Side-chain preferences of a minibinder against an SMI1/KNR4 family protein

The target is an SMI1/KNR4 family protein from Bacteroidales, possibly a single domain of it. Its binding site spans helices, strands and loops, and mixes aromatic and aliphatic patches with polar and charged residues.

Target sequence: MEQSIPNLFEIVYSNVGGTKYNVEEQKYMDFIPGFLLIHIDEWISHYRKLAQITNNIYFPILCNYSSDYIAMNGLTGEICEIFHDEESIGVLFKDSNHFFKTLVANYKNNVYFLDDDGYLDYDEDKEYEVASQLNPDVAYWKI

Starting minibinder, 82 residues: RRRRLSSKELREEREGRRGEFDESSALAVALALAGPFGISDEELEELKELKEELREVVEEKGMEKYAQALIIAIEIIEEFFS

Modelled complex:
Amino acid sequence: MEQSIPNLFEIVYSNVGGTKYNVEEQKYMDFIPGFLLIHIDEWISHYRKLAQITNNIYFPILCNYSSDYIAMNGLTGEICEIFHDEESIGVLFKDSNHFFKTLVANYKNNVYFLDDDGYLDYDEDKEYEVASQLNPDVAYWKI
Amino acid sequence: RRRRLSSKELREEREGRRGEFDESSALAVALALAGPFGISDEELEELKELKEELREVVEEKGMEKYAQALIIAIEIIEEFFS
């Protein structure tokens, strides 16, 4: 693990009250459909696992319960999709700003919606349309 | 192309798990997203605008509870980098 990351956590911890948000149900836990924020207590474990799987530096962001990841490439800053059972890595966004822009647009453009049971779900075709418009230089979103 | 599995499709694996996140969880992810490569003042202002836009949209659609983690992550980036 890089030396600077633990120091940043300590500094921010001293300035943040450590507030917990108890989510009423699992269906509200998604950061995006199917993926959850990685807890700080587990972050180093996921970081090491990604390094082992990819043989490269990735900063984990989101995971699911199947060991798939959304992670930042530590050398390029690109936001990537990493499936536990595939060798290829999908580059989704050029940087964090494009990541946030696209997520907000997905809410605006009904890419994200609630299914009959109240779980967050998404329309894959709409996701590709929205993401390709906001990320025209990213091959992942092109048909 | 591979479709990501939704929360509903992964429900069996999620049952019995605690429905909780905290500011520390969002902090770790926000620092990973913005810390290694930084964020410009222009990008930070854009994030502030996106956050308010998101709040408005999810309120109109009754989806406020689903956007909590995203909003908190942006707020932590604002706090740390402002």

All structures and effects on binding described here are computed rather than measured, and may be mistaken. Each mutant is compared with the parent, the best design so far, and its mutations are discarded unless stated otherwise. Mutations are always in the binder, and abbreviated residues belong to the target unless assigned to the binder.

1. Leucine 33 to lysine, in helix 2, is predicted to be very harmful. The leucine rests against target Ile61, Ser96, Phe99 and Phe100, whereas the mutant cannot be placed reliably on the target. Burying a charge in this largely hydrophobic pocket is probably too costly.

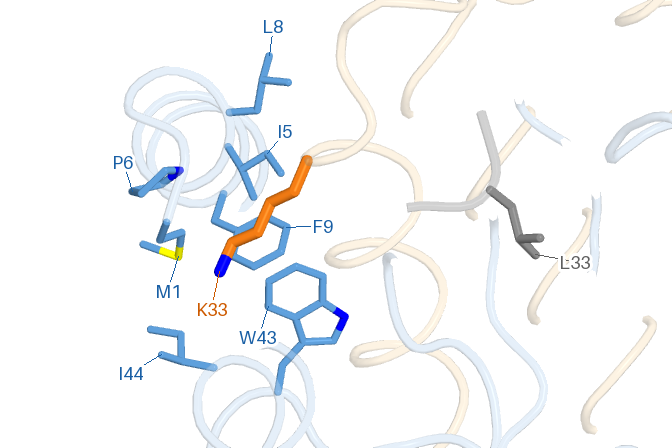
Leucine 33 (gray) to lysine (orange), laid onto the parent's pose, with target Leu8, Phe9 and Trp43 in blue. Here and below, any dashes link polar atoms that lie close in one sampled model; a bond that most other predictions lack is treated as absent in the text.

2. Arginine 2 to asparagine, phenylalanine 37 to tryptophan and glutamate 46 to glutamine leave predicted affinity about the same. Near the N-terminus, position 2 trades salt bridges with target Asp85 and Glu86 for a backbone hydrogen bond to Glu124. In helix 3, position 46 exchanges its Lys101 salt bridge for a hydrogen bond to Asn97. The loop tryptophan retains packing on Leu75, Thr76 and Gly77, though not Met72 or Gly74. Losses and gains may offset each other.

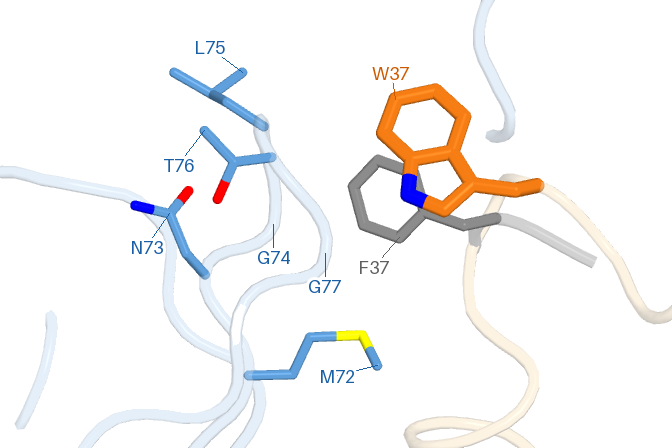
Phenylalanine 37 to tryptophan, with target Met72 through Gly77.

3. With arginine 1 to methionine, phenylalanine 37 to glutamine and tyrosine 66 to leucine, predicted affinity is much lower, and no dependable complex emerges. The parent's arginine pairs with target Glu124, its phenylalanine covers the Leu75 loop, and its helix 4 tyrosine meets Tyr28, Leu114 and Leu120 while hydrogen bonding to the Gly118 backbone. Losing the aromatic rings is a plausible cause, although the effects cannot be separated.

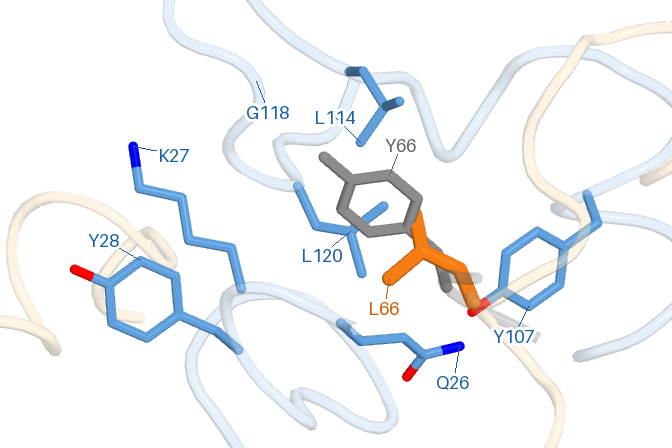
Tyrosine 66 to leucine, with target Tyr28, Leu114, Gly118 and Leu120.

4. Glutamate 13 to methionine, alanine 26 to phenylalanine and lysine 61 to isoleucine are together predicted to be very harmful. Position 13, in helix 1, loses its hydrogen bond to target Ser66, and position 61, in helix 3, loses those to Asn110 and the Tyr107 backbone. The new helix 2 phenylalanine reaches Leu37, apparently without making up for these polar contacts.

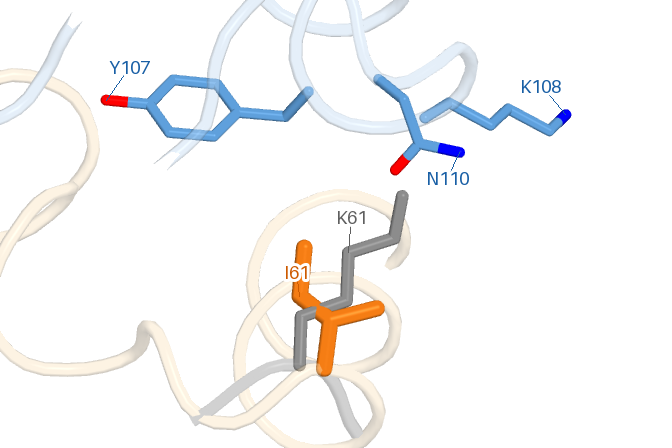
Lysine 61 to isoleucine, with target Tyr107, Lys108 and Asn110.

5. Leucine 33 to glutamine lowers predicted affinity. The glutamine keeps the leucine's neighbours and backbone hydrogen bond to target Ser96, and also touches Met72. As with lysine, polarity is the likely problem: the amide gives up water without finding a bonding partner on the target.

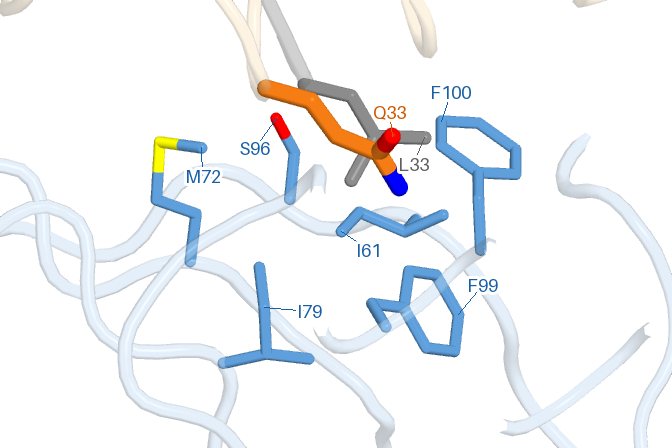
Leucine 33 to glutamine, with target Ile61, Met72, Phe99 and Phe100.

6. Arginine 1 to phenylalanine is predicted to be harmless, with no gain either. The salt bridge with target Glu124 and packing against Tyr128 disappear, and the ring only grazes Glu86. These terminal contacts seem to contribute little.

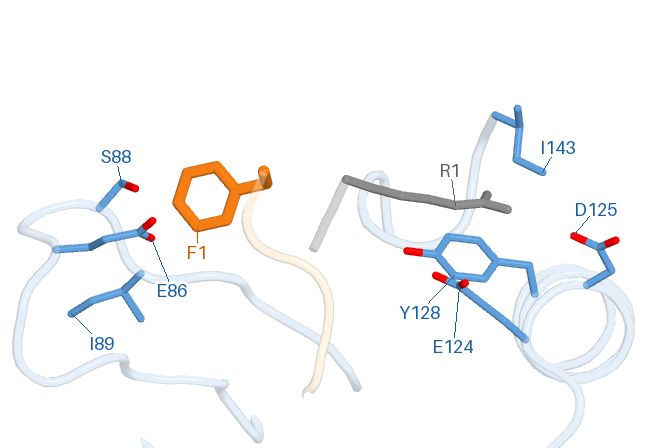
Arginine 1 to phenylalanine, with target Glu86, Glu124 and Tyr128.

7. For arginine 17 to valine with leucine 50 to tyrosine, predicted affinity is lower. Loop position 17 loses its backbone hydrogen bond to target Gln26 and most of its contact with Tyr65. In helix 3, the tyrosine stays against Phe100 and Lys101 and bonds to Asn97, but leaves Val104. Either loss could outweigh the new bond.

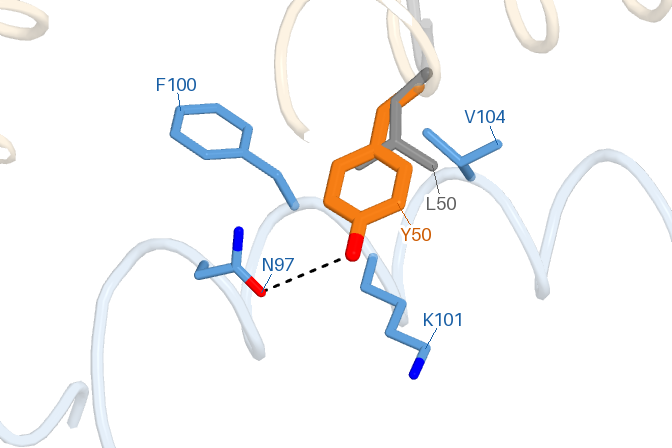
Leucine 50 to tyrosine, with target Asn97, Phe100, Lys101 and Val104.

8. Arginine 11 to glutamate, arginine 17 to glutamine and leucine 54 to phenylalanine give much lower predicted affinity. Position 11, in helix 1, gains a hydrogen bond to target Tyr119 but loses its salt bridge with Asp117, which may now repel it. Position 17 loses its bond to Gln26. The helix 3 phenylalanine still meets Val104 and Tyr107, so the contacts do not reveal whether its bulk matters.

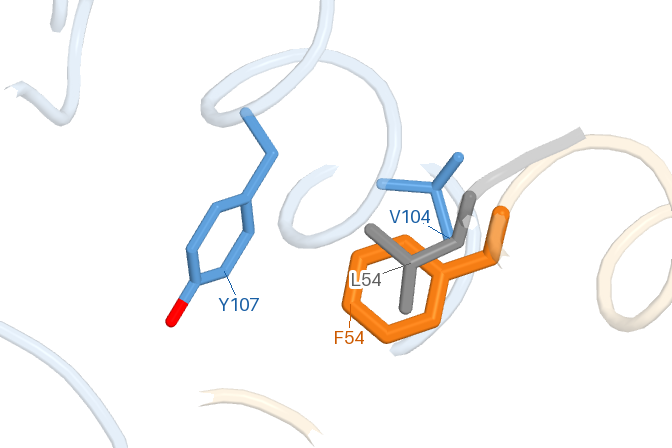
Leucine 54 to phenylalanine, with target Val104 and Tyr107.

9. Serine 7 to glutamine with lysine 61 to threonine is predicted to be harmful. The helix 1 glutamine preserves the hydrogen bond to target Asp30 and the contact with Tyr119. The short threonine, however, makes no lasting contact where the lysine bonds to Tyr107 and Asn110, and is the likelier cause.

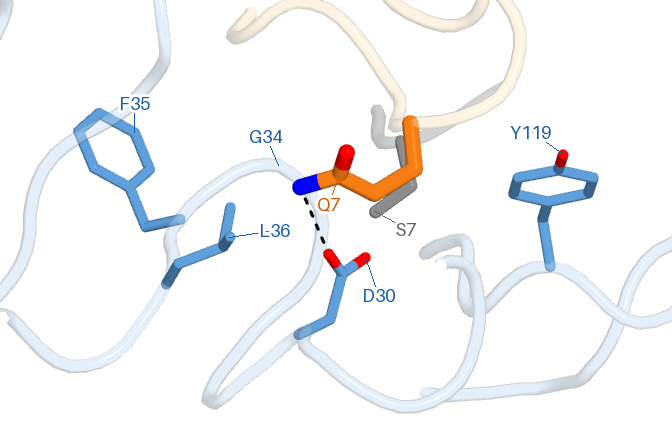
Serine 7 to glutamine, with target Asp30, Gly34 and Tyr119.

10. Phenylalanine 21 to tyrosine, aspartate 22 to glutamate and valine 58 to isoleucine lower predicted affinity. The binder's strand stays paired with target Tyr21, but its ring exchanges Val23 and Met29 for Leu37, while the adjacent glutamate adds contact with His39. In helix 3, position 58 loses Tyr107. Even conservative substitutions appear able to disturb the fit.

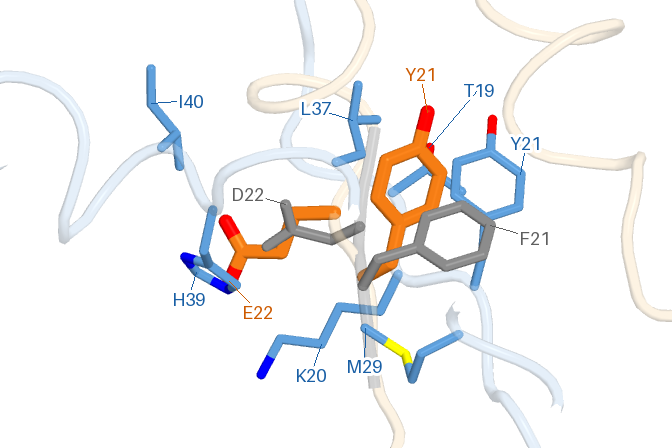
Phenylalanine 21 to tyrosine and aspartate 22 to glutamate, with target Lys20, Tyr21, Leu37 and His39.

11. With leucine 54 to aspartate, predicted affinity is far lower. The leucine lies against target Val104 and Tyr107, and the mutant has no well-defined binding mode. A short, charged side chain is presumably ill suited to covering this hydrophobic helix face.

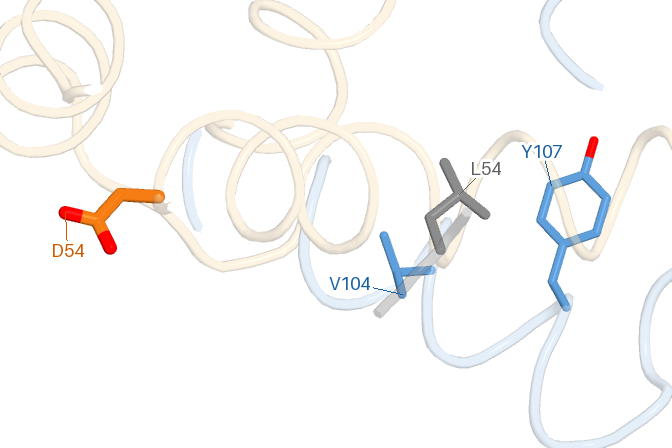
Leucine 54 to aspartate, laid onto the parent's pose, with target Val104 and Tyr107.

12. Arginine 2 to isoleucine, leucine 50 to aspartate and tyrosine 66 to methionine are predicted to be very harmful, leaving the binder's placement uncertain. The mutant lacks the arginine that pairs with target Asp85 and Glu86, carries a charge where leucine meets Phe100 and Val104, and has no hydroxyl for Gly118. The latter two changes seem the more damaging, but neither is isolated.

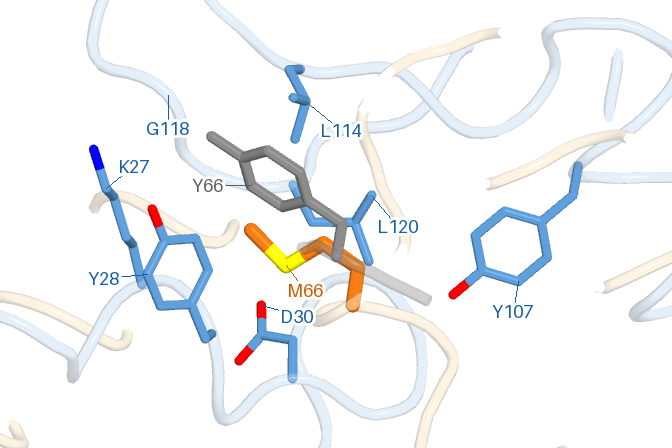
Tyrosine 66 to methionine, with target Tyr28, Leu114, Gly118 and Leu120.

13. Leucine 70 to valine, in helix 4, is predicted to be helpful, and this mutant becomes the parent. The valine keeps contact with target Phe31, Phe100 and Leu103. Elsewhere, binder Glu43 and Leu47 gain contacts with target Asn97, while bonds to Gln26 and Tyr107 are lost. The smaller side chain may let the helices settle differently, but the contacts offer no clear explanation.

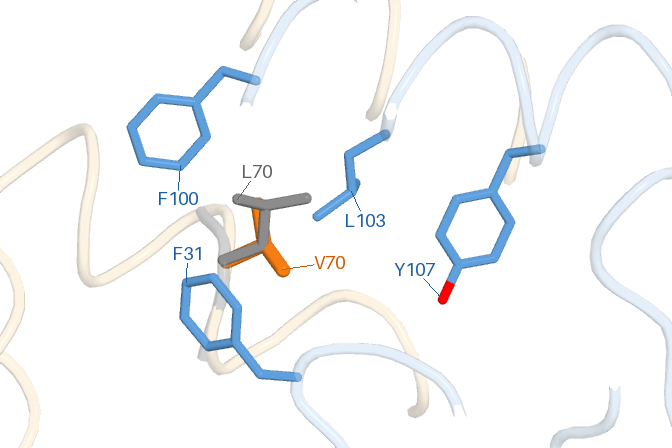
Leucine 70 to valine, with target Phe31, Phe100 and Leu103.

14. After arginine 3 to histidine, phenylalanine 21 to threonine and tyrosine 66 to lysine, predicted affinity is much lower, with no trustworthy bound arrangement. The parent's Arg3 only brushes the target, whereas its Phe21 covers target Tyr21, Val23 and Leu37, and its Tyr66 sits among target Tyr28, Leu114 and Leu120. Replacing both rings with polar side chains probably undermines both patches.

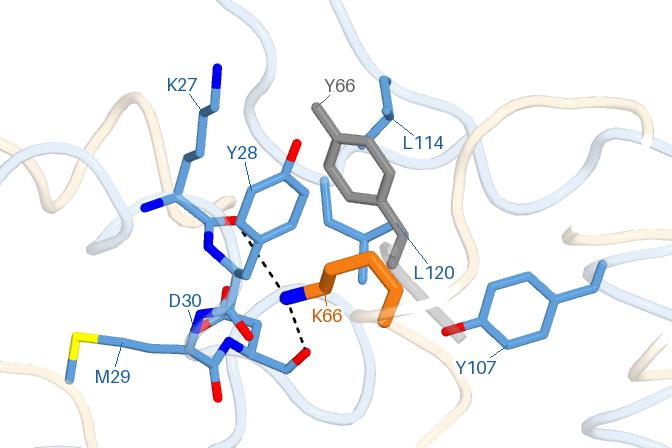
Tyrosine 66 to lysine, with target Tyr28, Leu114 and Leu120.

15. Leucine 10 to glutamine and valine 29 to alanine give higher predicted affinity, and both are carried forward. Where the helix 1 leucine simply touches target Gly34, the glutamine hydrogen bonds to the Gly34 and Tyr65 backbones and lies against Asn64. The helix 2 alanine largely withdraws from Leu37 and Ile61, and binder Arg11 gains a salt bridge with target Asp115. The new polar contacts plausibly help, although either mutation could be responsible.

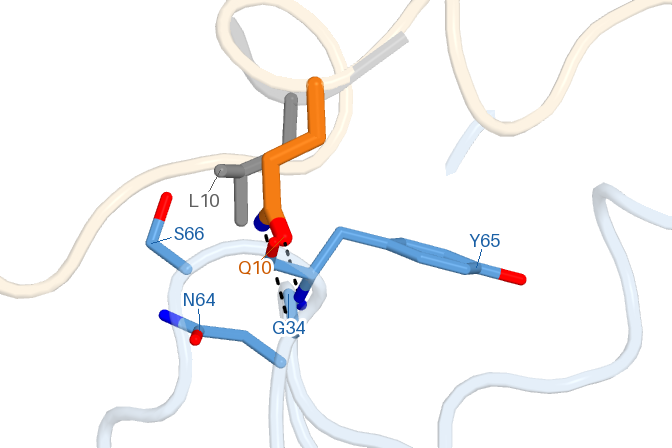
Leucine 10 to glutamine, with target Gly34, Asn64 and Tyr65.

16. Phenylalanine 37 to tyrosine, glutamine 68 to arginine and phenylalanine 80 to leucine are predicted to be helpful, and all enter the parent. The tyrosine trades loop packing for a hydrogen bond to the target Leu75 backbone, while binder Pro36 shifts from target Phe59 to Gly74 and Gly77. In helix 4, where both old residues make little contact, the long arginine bonds to the Asn22 backbone and the leucine meets Val12. The benefit may be shared among them.

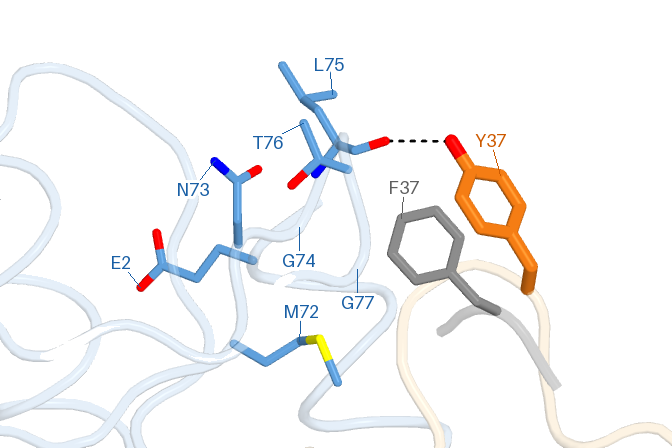
Phenylalanine 37 to tyrosine, with target Met72 through Gly77.

17. With arginine 2 to glutamine, alanine 29 to phenylalanine and leucine 54 to proline, predicted affinity is much lower, and the complex cannot be modelled with confidence. The parent's arginine touches target Phe83 and Glu86. A ring at position 29 may crowd Leu37 and Ile61, and proline may distort helix 3 where leucine meets Leu103, Val104 and Tyr107.

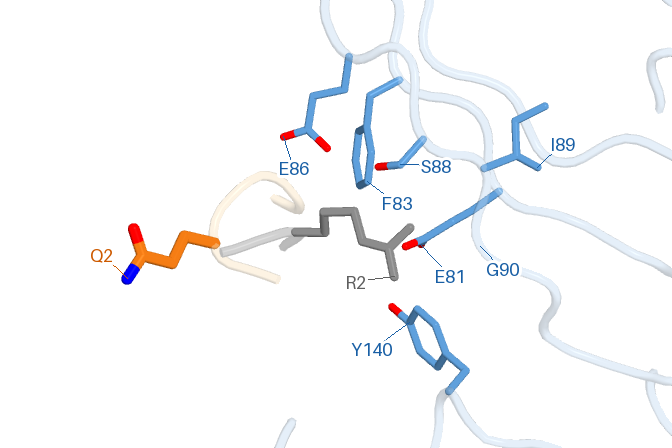
Arginine 2 to glutamine, laid onto the parent's pose, with target Glu81, Phe83 and Glu86.

The best design is mutant 16, whose predicted affinity is far higher than that of the starting binder and whose interface is confidently modelled. It differs from the start at binder Gln10, Ala29, Tyr37, Arg68, Val70 and Leu80.

Final sequence: RRRRLSSKEQREEREGRRGEFDESSALAAALALAGPYGISDEELEELKELKEELREVVEEKGMEKYARAVIIAIEIIEELFS

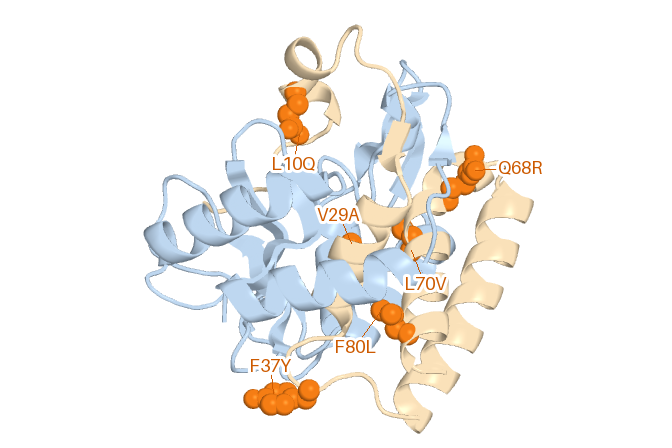
The final complex, with the target pale blue, the binder pale orange and side chains that differ from the start as orange spheres.

The predictions favor a binder that covers the target helix bearing Phe100, Val104 and Tyr107 with aliphatic side chains. The clearest evidence, from single mutations, supports binder Leu33, Leu54 and Val70. Combined mutations suggest also keeping binder Leu50 on that helix, binder Phe21 on the paired strand, and binder Tyr66 against target Tyr28 and Leu120.

Around this core, the favored designs make specific polar contacts, though none is tested alone. Binder Gln10, Tyr37 and Arg68 bond to the target backbone, binder Arg11 faces target Asp115 and Asp117, and binder Lys61 reaches target Asn110. Binder positions 1 and 2 appear tolerant despite their initial salt bridges. The predictions most clearly disfavor polar or charged residues at position 33 and an acid at 54. More tentatively, they argue against acids at 11 and 50, bulk at 29, proline within helix 3, a shorter side chain at 61, and loss of the rings at 21 and 66.